User: The target is the YdaS family helix-turn-helix protein from Burkholderia gladioli: MDTSLIDIWRSLSRVQREDLAARCGTTANHLRNVAYRLKRCSPGLAVALERETCGRLRCDVLCPDKVDWSYLREGQK

The starting binder is a nanobody: QVQLVESGGGLVQAGGSLRLSCAVSGRSFSDYDMGWFRQAPGKEREFVAGIDSIGGTTYVADSAKGRFTISRDNAKNSVYLQMDSLKPEDTALYYCAARLSLPGLTDWYPSHMSYWGQGTQVTVSS

Here is the predicted structure of the unmutated complex.
């Protein structure tokens, strides 16, 4: 089963949620809204979420329609 | 913000033992997976041992299996690496590192770690 942001969110303590949000440059409230699909995930947040979840979340899944992720990943080899 | 300070390094004869300590300050220690990594001159930083935040599940690199033991004491916000049967090949700068605990994380790559200590030198003479 694919890992989703809401699954990760639900697994985290309040302190972990605040830490994750801060490391992603956002607030716990905004991250909650993104997890529950009340707000869209920006490209910047998508990259931060992939980084901070050690690849469990994928930025091309979180924000599939705004960035050519395949091109960016290939260029970073 | 999490700060990590390693201690306990030094010079030791082959076959000897050392215990490394990592004091963790800032945020809730119990929410983080903790790991020890090392870097020898001219080599990439490599995983040595890790311990998850909740159940205390430990992971040990093949090169250290049977010789090194990682433990944590949540009451003291500290992580320990007991190193026994030391070999000259264990000579390296040893780093304590932390990452946010997440379900299903069993890999211990340096790129997965969010916070690093300054390192403590371990030198094993033959």
């Amino acid at each position: 089963m694919d890992t989703s942001l809401i699954d990760i969110w639900r697994s985290l303590s309040r302190v972990q949620r605040e830490d994750l949000a801060a490391r992603c440059g956002t607030t716990a409230n905004h991250l909650r809204n993104v997890a529950y699909r009340l707000k869209r995930c920006s490209p910047g947040l998508a990259v931060a979420l992939e980084r901070e979840t050690c690849g469990r979340l994928r930025c091309d899944v979180l924000c599939p329609d705004k960035v050519d992720w395949s091109y960016l990943r290939e260029g970073q080899k | 913000q999490v700060q990590l300070v390693e201690s306990g390094g030094g010079l030791v004869q082959a076959g000897g033992s050392l215990r490394l300590s990592c004091a963790v300050s800032g945020r809730s220690f119990s929410d983080y997976d903790m790991g020890w990594f090392r870097q020898a001159p001219g080599k990439e930083r490599e995983f040595v041992a890790g311990i998850d935040s909740i159940g205390g599940t430990t992971y040990v690199a093949d090169s250290a299996k049977g010789r090194f033991t990682i433990s944590r004491d949540n009451a003291k916000n500290s992580v320990y690496l007991q190193m026994d049967s030391l070999k000259p090949e264990d000579t390296a700068l040893y780093y304590c590192a932390a990452r946010l605990s997440l379900p299903g994380l069993t890999d211990w790559y340096p790129s997965h770690m969010s916070y690093w200590g300054q390192g403590t030198q371990v030198t094993v003479s033959s």

Where do they meet?

Model: The site spans two stretches of the target, I8 to R23 and E52 to R56. The nanobody's CDR1 lies against the first, while CDR3 reaches both. Numbering is sequential along each chain. All structures and binding effects here come from computation, not measurement. Each round mutates the best binder so far, the parent sequence, and is compared with it.

User: Is the P103M, S114G, Y115M variant predicted to be the better binder?

Model: No, it is predicted worse. In the parent's CDR3, P103 rests on target S11, S114 grazes target R23 and E52, and Y115 hydrogen-bonds to target D19 while packing against R23. The variant cannot be placed reliably. Losing the tyrosine hydroxyl could matter, as could loosening the loop by removing proline and adding glycine.

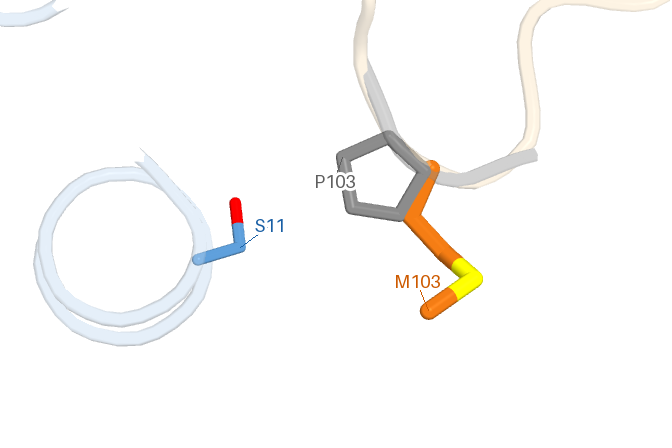
P103M overlaid on the parent pose near target S11, with the old side chain gray, the new one orange and target residues blue. Each close-up shows one of several predicted models, with close polar atoms joined by dashes; the description keeps to bonds found in a majority of the models.

User: Is the S101T, H112K, Y115F variant a stronger binder?

Model: No, it is predicted to be weaker, and its position is uncertain. Phenylalanine keeps the ring of Y115 but lacks the hydroxyl for bonding to target D19. Lysine replaces a ring lying against target C54 with a flexible, charged chain. Binder S101 only skims target L12 and Q16. No single mutation can be blamed.

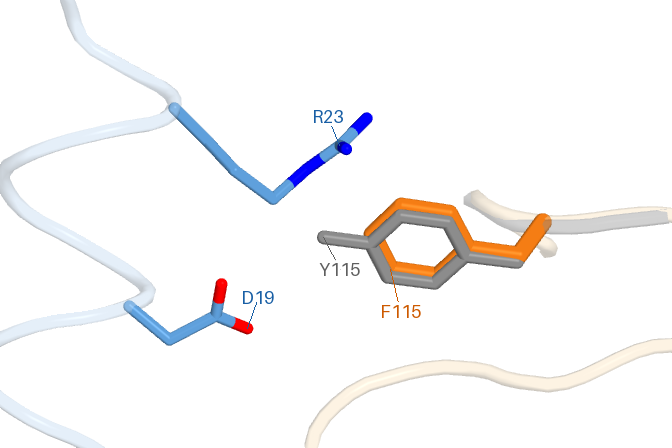
Y115F overlaid on the parent pose, with target D19 and R23.

User: With S101F, H112L and S114K, would the complex be more or less stable?

Model: Less stable, by prediction. The variant has no dependable pose, but the chemistry suggests several possible costs: bulk at binder position 101, a ring lost beside target C54, and a positive charge near target R23.

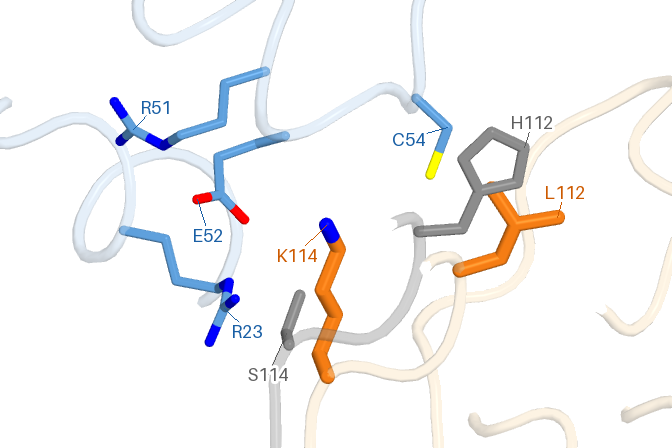
S114K and H112L with target R23, R51, E52 and C54.

User: After P110A, does the binder attach better?

Model: No, it is expected to attach about as before. Neither residue at this CDR3 position keeps in contact with the target, and the loop seems to tolerate losing the proline. The parent sequence stays.

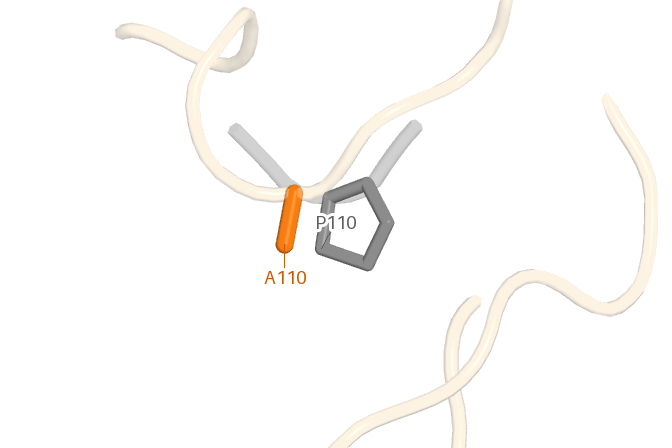
P110A, with no target residue close enough to draw.

User: Is binding lower or higher after D31L and G104S?

Model: Predicted binding is lower. D31 in CDR1 hydrogen-bonds to target S13, packs against target Q16 and shares a backbone hydrogen bond with it. G104 in CDR3 just reaches target R56. The variant's placement is unclear, but leucine's side chain cannot hydrogen-bond, and serine may restrict a bend that glycine allows.

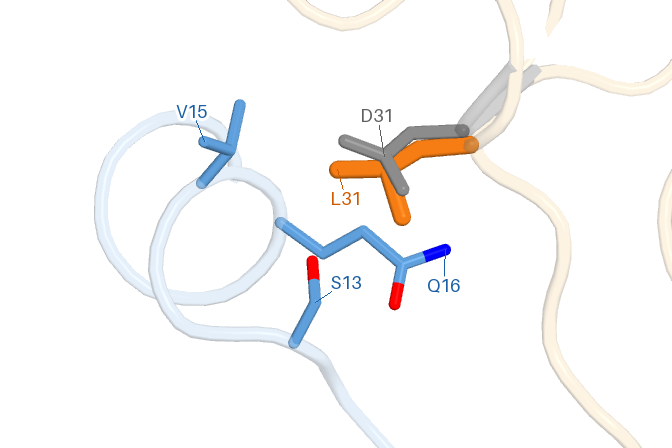
D31L overlaid on the parent pose, with target S13, V15 and Q16.

User: Is binding preserved in the S101G variant?

Model: Yes, it is predicted to be essentially preserved. Serine brushes target L12 and Q16, and glycine still brushes Q16, so the side chain appears to contribute little. With no gain, the parent sequence stands.

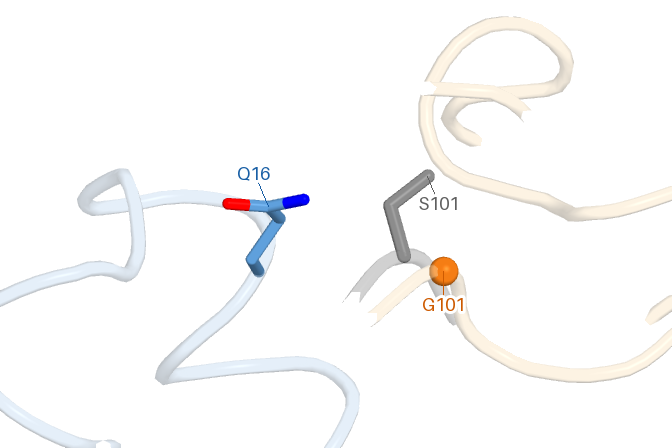
S101G with target Q16.

User: Is the D31N, L105V, S114A variant predicted to bind better?

Model: No, it is predicted worse, with no clear pose. Asparagine removes the charge from the binder residue bonded to target S13. Valine shortens L105, which lies against target C54 and R56, and alanine removes a hydroxyl near target R23. Any of these could contribute.

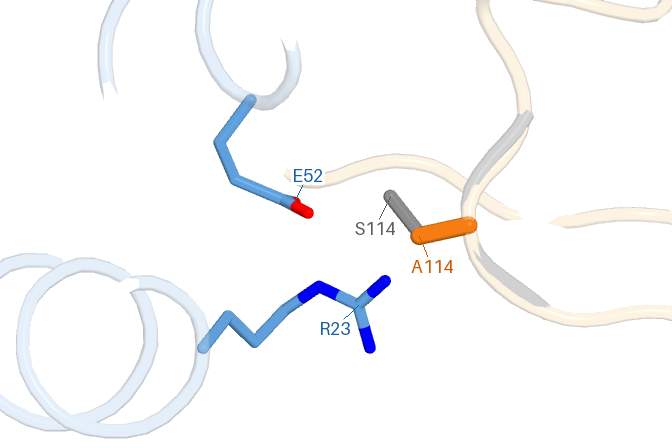
S114A overlaid on the parent pose, with target R23 and E52.

User: Do L100I and H112F make a stronger binder?

Model: Yes, it is predicted to be stronger, and becomes the parent sequence. In CDR3, isoleucine keeps leucine's packing against target Q16 and L20 and also reaches D19. Phenylalanine sits on target C54 as histidine does, and its less polar ring may suit the sulfur better. Elsewhere, binder R27 gains packing on target V15, and Y115 on D19. The two mutations share the credit.

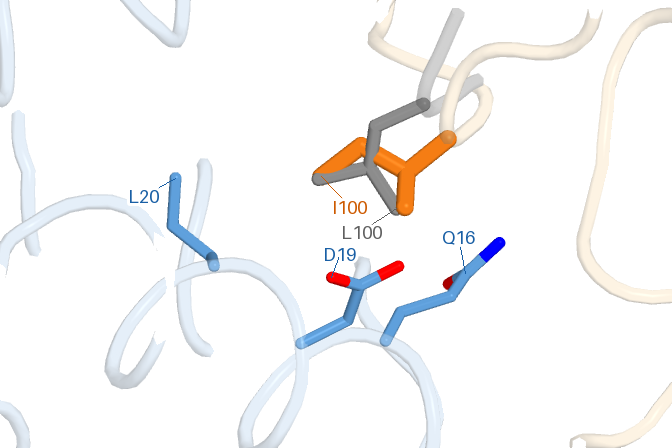
L100I with target Q16, D19 and L20.

User: Would R27Q, L102R and S114L make the complex more or less stable?

Model: Much less stable, in the prediction. In this parent, R27 of CDR1 touches target V15 and forms a salt bridge with E18. L102 nestles against target T53 and R56, and S114 hydrogen-bonds to target R23. The variant cannot be positioned with confidence. It gives up the groups behind the salt bridge and the serine's side-chain bond, and brings a positive charge near R56.

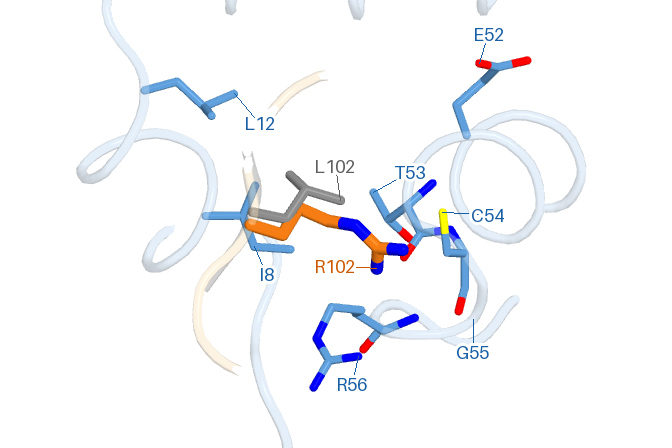
L102R overlaid on the parent pose, with target residues including I8, L12, T53 and R56.

User: Does the binder attach better after L102Y, P103I and S114D?

Model: No, it is expected to attach far less well, and no reliable pose emerges. Tyrosine may be too large for leucine's place by target T53. Replacing P103 may reshape a backbone that hydrogen-bonds to target R56. Aspartate could in principle pair with target R23, but any such benefit fails to rescue this combination.

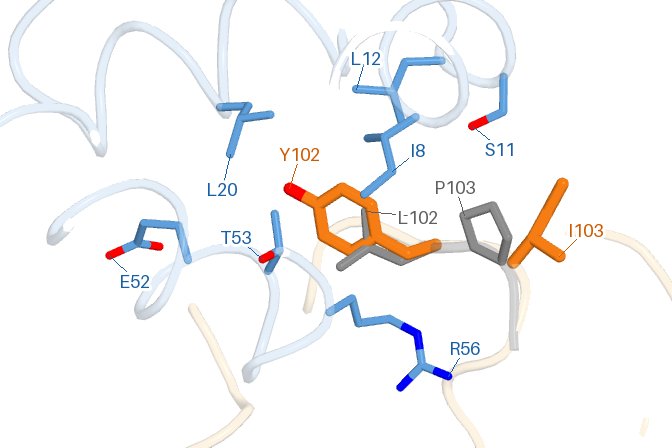
L102Y and P103I overlaid on the parent pose, with target residues including S11, T53 and R56.

User: Is binding lower or higher after F112L?

Model: Predicted binding is far lower. Phenylalanine packs against target C54, whereas the leucine variant has no settled pose. This mutation comes alone, so it shows that hydrophobicity is not enough here. Since histidine also makes the contact, a flat aromatic ring is probably what fits.

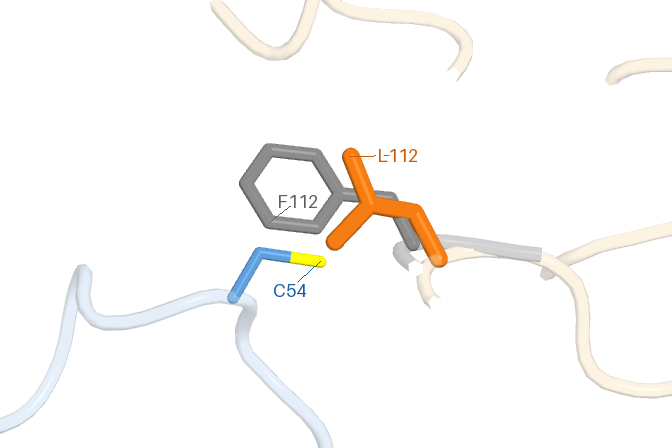
F112L with target C54.

User: Is binding preserved in the I54N variant?

Model: It is predicted to be preserved and improved, so I54N joins the parent sequence. Binder position 54, in CDR2, has no lasting target contact before or after. Binder R27 switches its salt bridge from target E18 to D19, but the contacts do not clearly explain the gain.

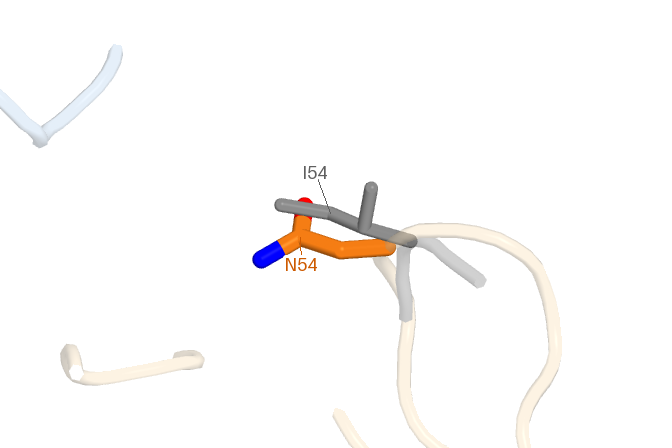
I54N, with no target residue close enough to draw.

User: Is the D33N, G55R, S101G variant predicted to be the better binder?

Model: Yes, it is predicted better, and all three mutations carry forward. Binder positions 33 in CDR1 and 55 in CDR2 remain without steady contacts, and G101 skims target L12 and Q16 as serine does. Binder R99 gains a hydrogen bond to the backbone of target E52. S101G alone makes little difference in the earlier background, which hints at an indirect effect of the others without isolating either.

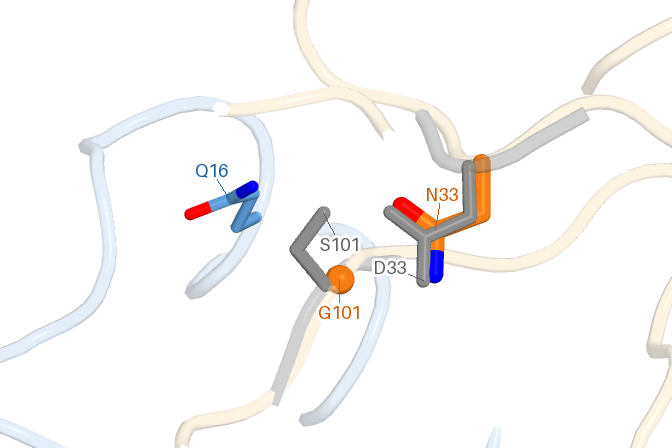
S101G and D33N with target Q16.

User: Does P110A make this parent sequence a stronger binder?

Model: No, it is predicted to bind about as well. Position 110 again makes no sustained contact. Binder L102 picks up packing against target R56, without a clear benefit, and the proline stays.

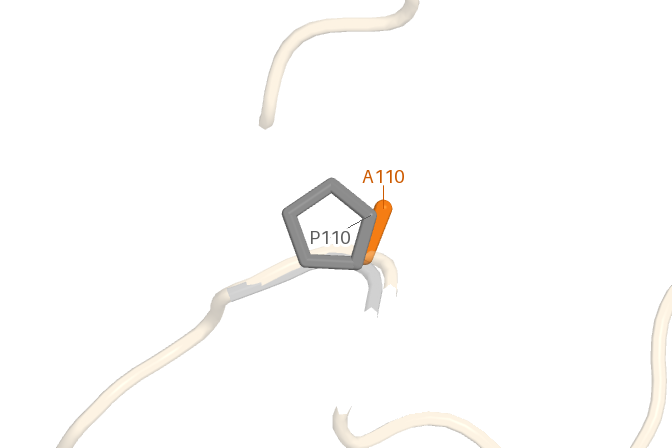
P110A, with no target residue within drawing range.

User: With F29S, would the complex be more or less stable?

Model: About equally stable, by prediction. Neither the large ring nor the small serine engages the target steadily from this CDR1 position, which probably explains the tolerance. The mutation is not kept.

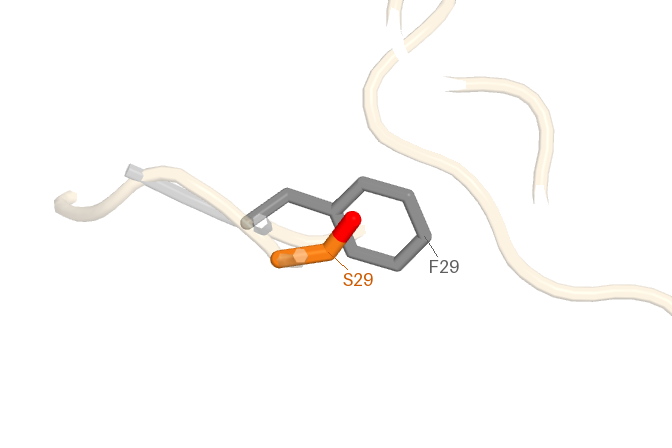
F29S, with no target residue close enough to draw.

User: After D31S and G104A, does the binder attach better?

Model: No, it is expected to attach less well. Serine keeps the packing and backbone hydrogen bond with target Q16, but loses aspartate's bond to S13 and its contact with V15, perhaps because it is too short. G104 has a backbone hydrogen bond with target R56, which alanine merely grazes. Either loss could explain the decline.

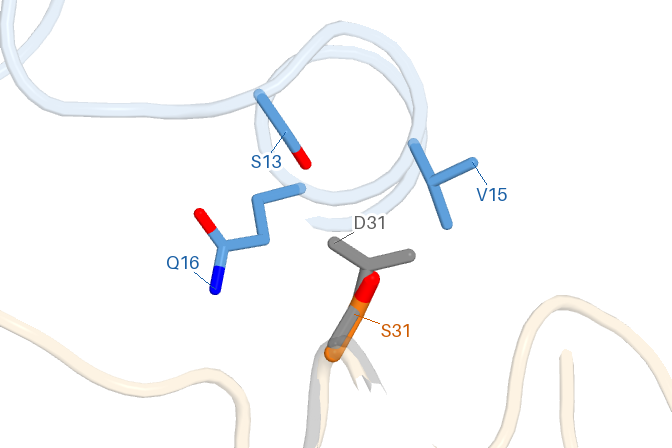
D31S with target S13, V15 and Q16.

User: Is binding lower or higher after F112Y?

Model: Neither; predicted binding is essentially the same. Tyrosine rests on target C54 just as phenylalanine does, supporting the idea that the ring matters and the hydroxyl adds little. The parent sequence keeps F112.

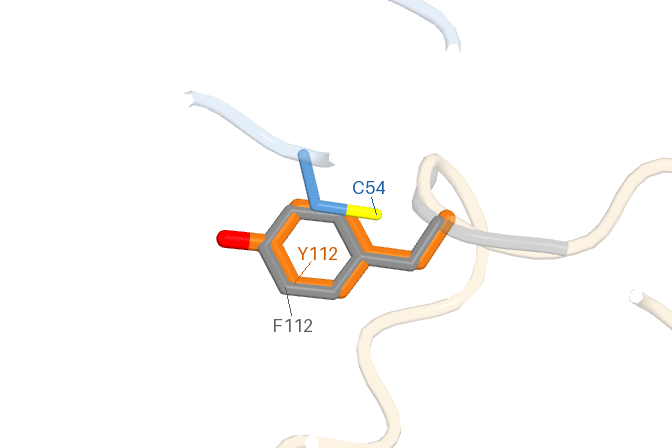
F112Y with target C54.

User: Is binding preserved with R27M, Y32K and R99N?

Model: No, it is predicted to be greatly reduced. In the parent, R27 touches target V15, Y32 both packs against and hydrogen-bonds to target D19, and R99 bonds to the backbone of target E52. The variant's pose is unresolved. Lysine might complement D19 but lacks tyrosine's ring, and asparagine may not reach E52. Their separate effects are unknown.

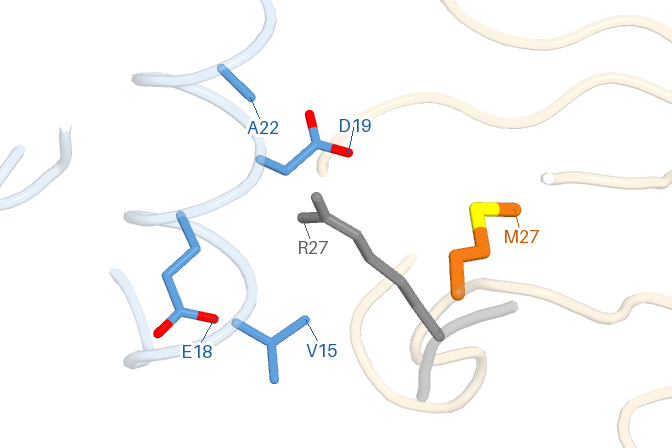
R27M overlaid on the parent pose, with target V15, E18, D19 and A22.

User: Is the T106Q, F112E, S114E variant predicted to bind better?

Model: No, it is predicted far worse, with no trustworthy placement. T106 only brushes target R56, but the glutamates replace the ring on target C54 and the serine bonded to R23, adding negative charge near target D19 and E52. Given F112L, losing the ring is a likely contributor.

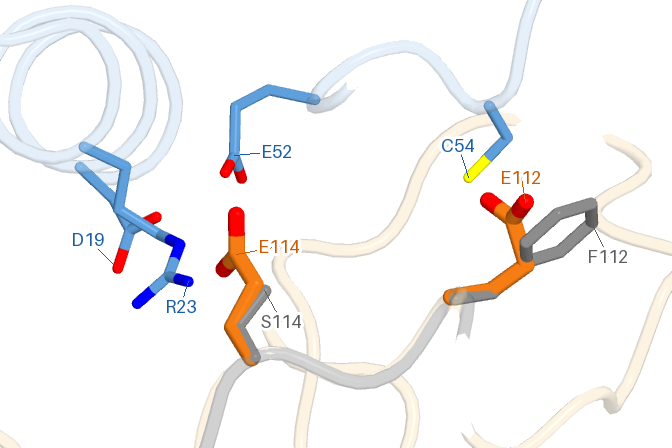
S114E and F112E overlaid on the parent pose, with target D19, R23, E52 and C54.

User: Which design is best overall?

Model: The one carrying D33N, I54N, G55R, L100I, S101G and H112F. It is predicted to bind far better than the start, with a confidently modelled interface.

Its sequence is: QVQLVESGGGLVQAGGSLRLSCAVSGRSFSDYNMGWFRQAPGKEREFVAGIDSNRGTTYVADSAKGRFTISRDNAKNSVYLQMDSLKPEDTALYYCAARIGLPGLTDWYPSFMSYWGQGTQVTVSS

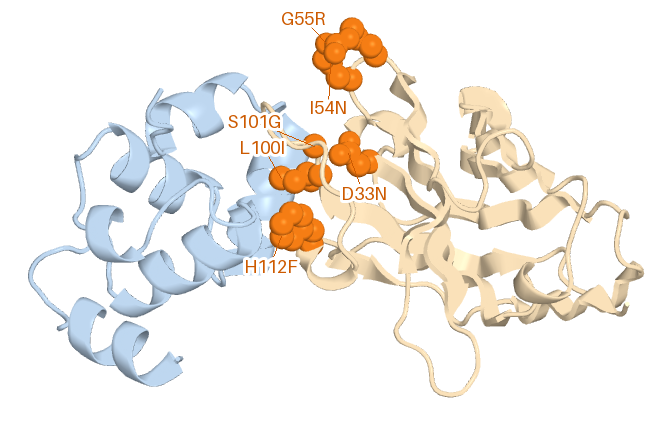
The final complex, with the target pale blue, the binder pale orange and side chains that differ from the start as orange spheres.

User: What does this target want from a binder?

Model: The predictions favor an aromatic ring at binder position 112 against target C54, with phenylalanine and tyrosine comparable. They also favor aliphatic packing from I100 on target Q16 and D19, L102 on T53, and L105 on C54 and R56.

Hydrogen bonds complete the modelled interface: binder D31 to target S13 and Q16, Y32 and Y115 to D19, S114 to R23, R99 to the E52 backbone, and the backbone of P103 and G104 to R56. Binder R27 and S28 cover target V15. Most of these positions change only in combination, if at all, so their individual needs are less certain.

Binder positions 29 and 110 tolerate the smaller residues tried, as does 101, and asparagine at 54 helps without a steady contact. The predictions argue most directly against leucine at 112, and more tentatively against charge there, replacing D31, S114 or the two bonding tyrosines, and disturbing the proline-glycine pair beside target R56.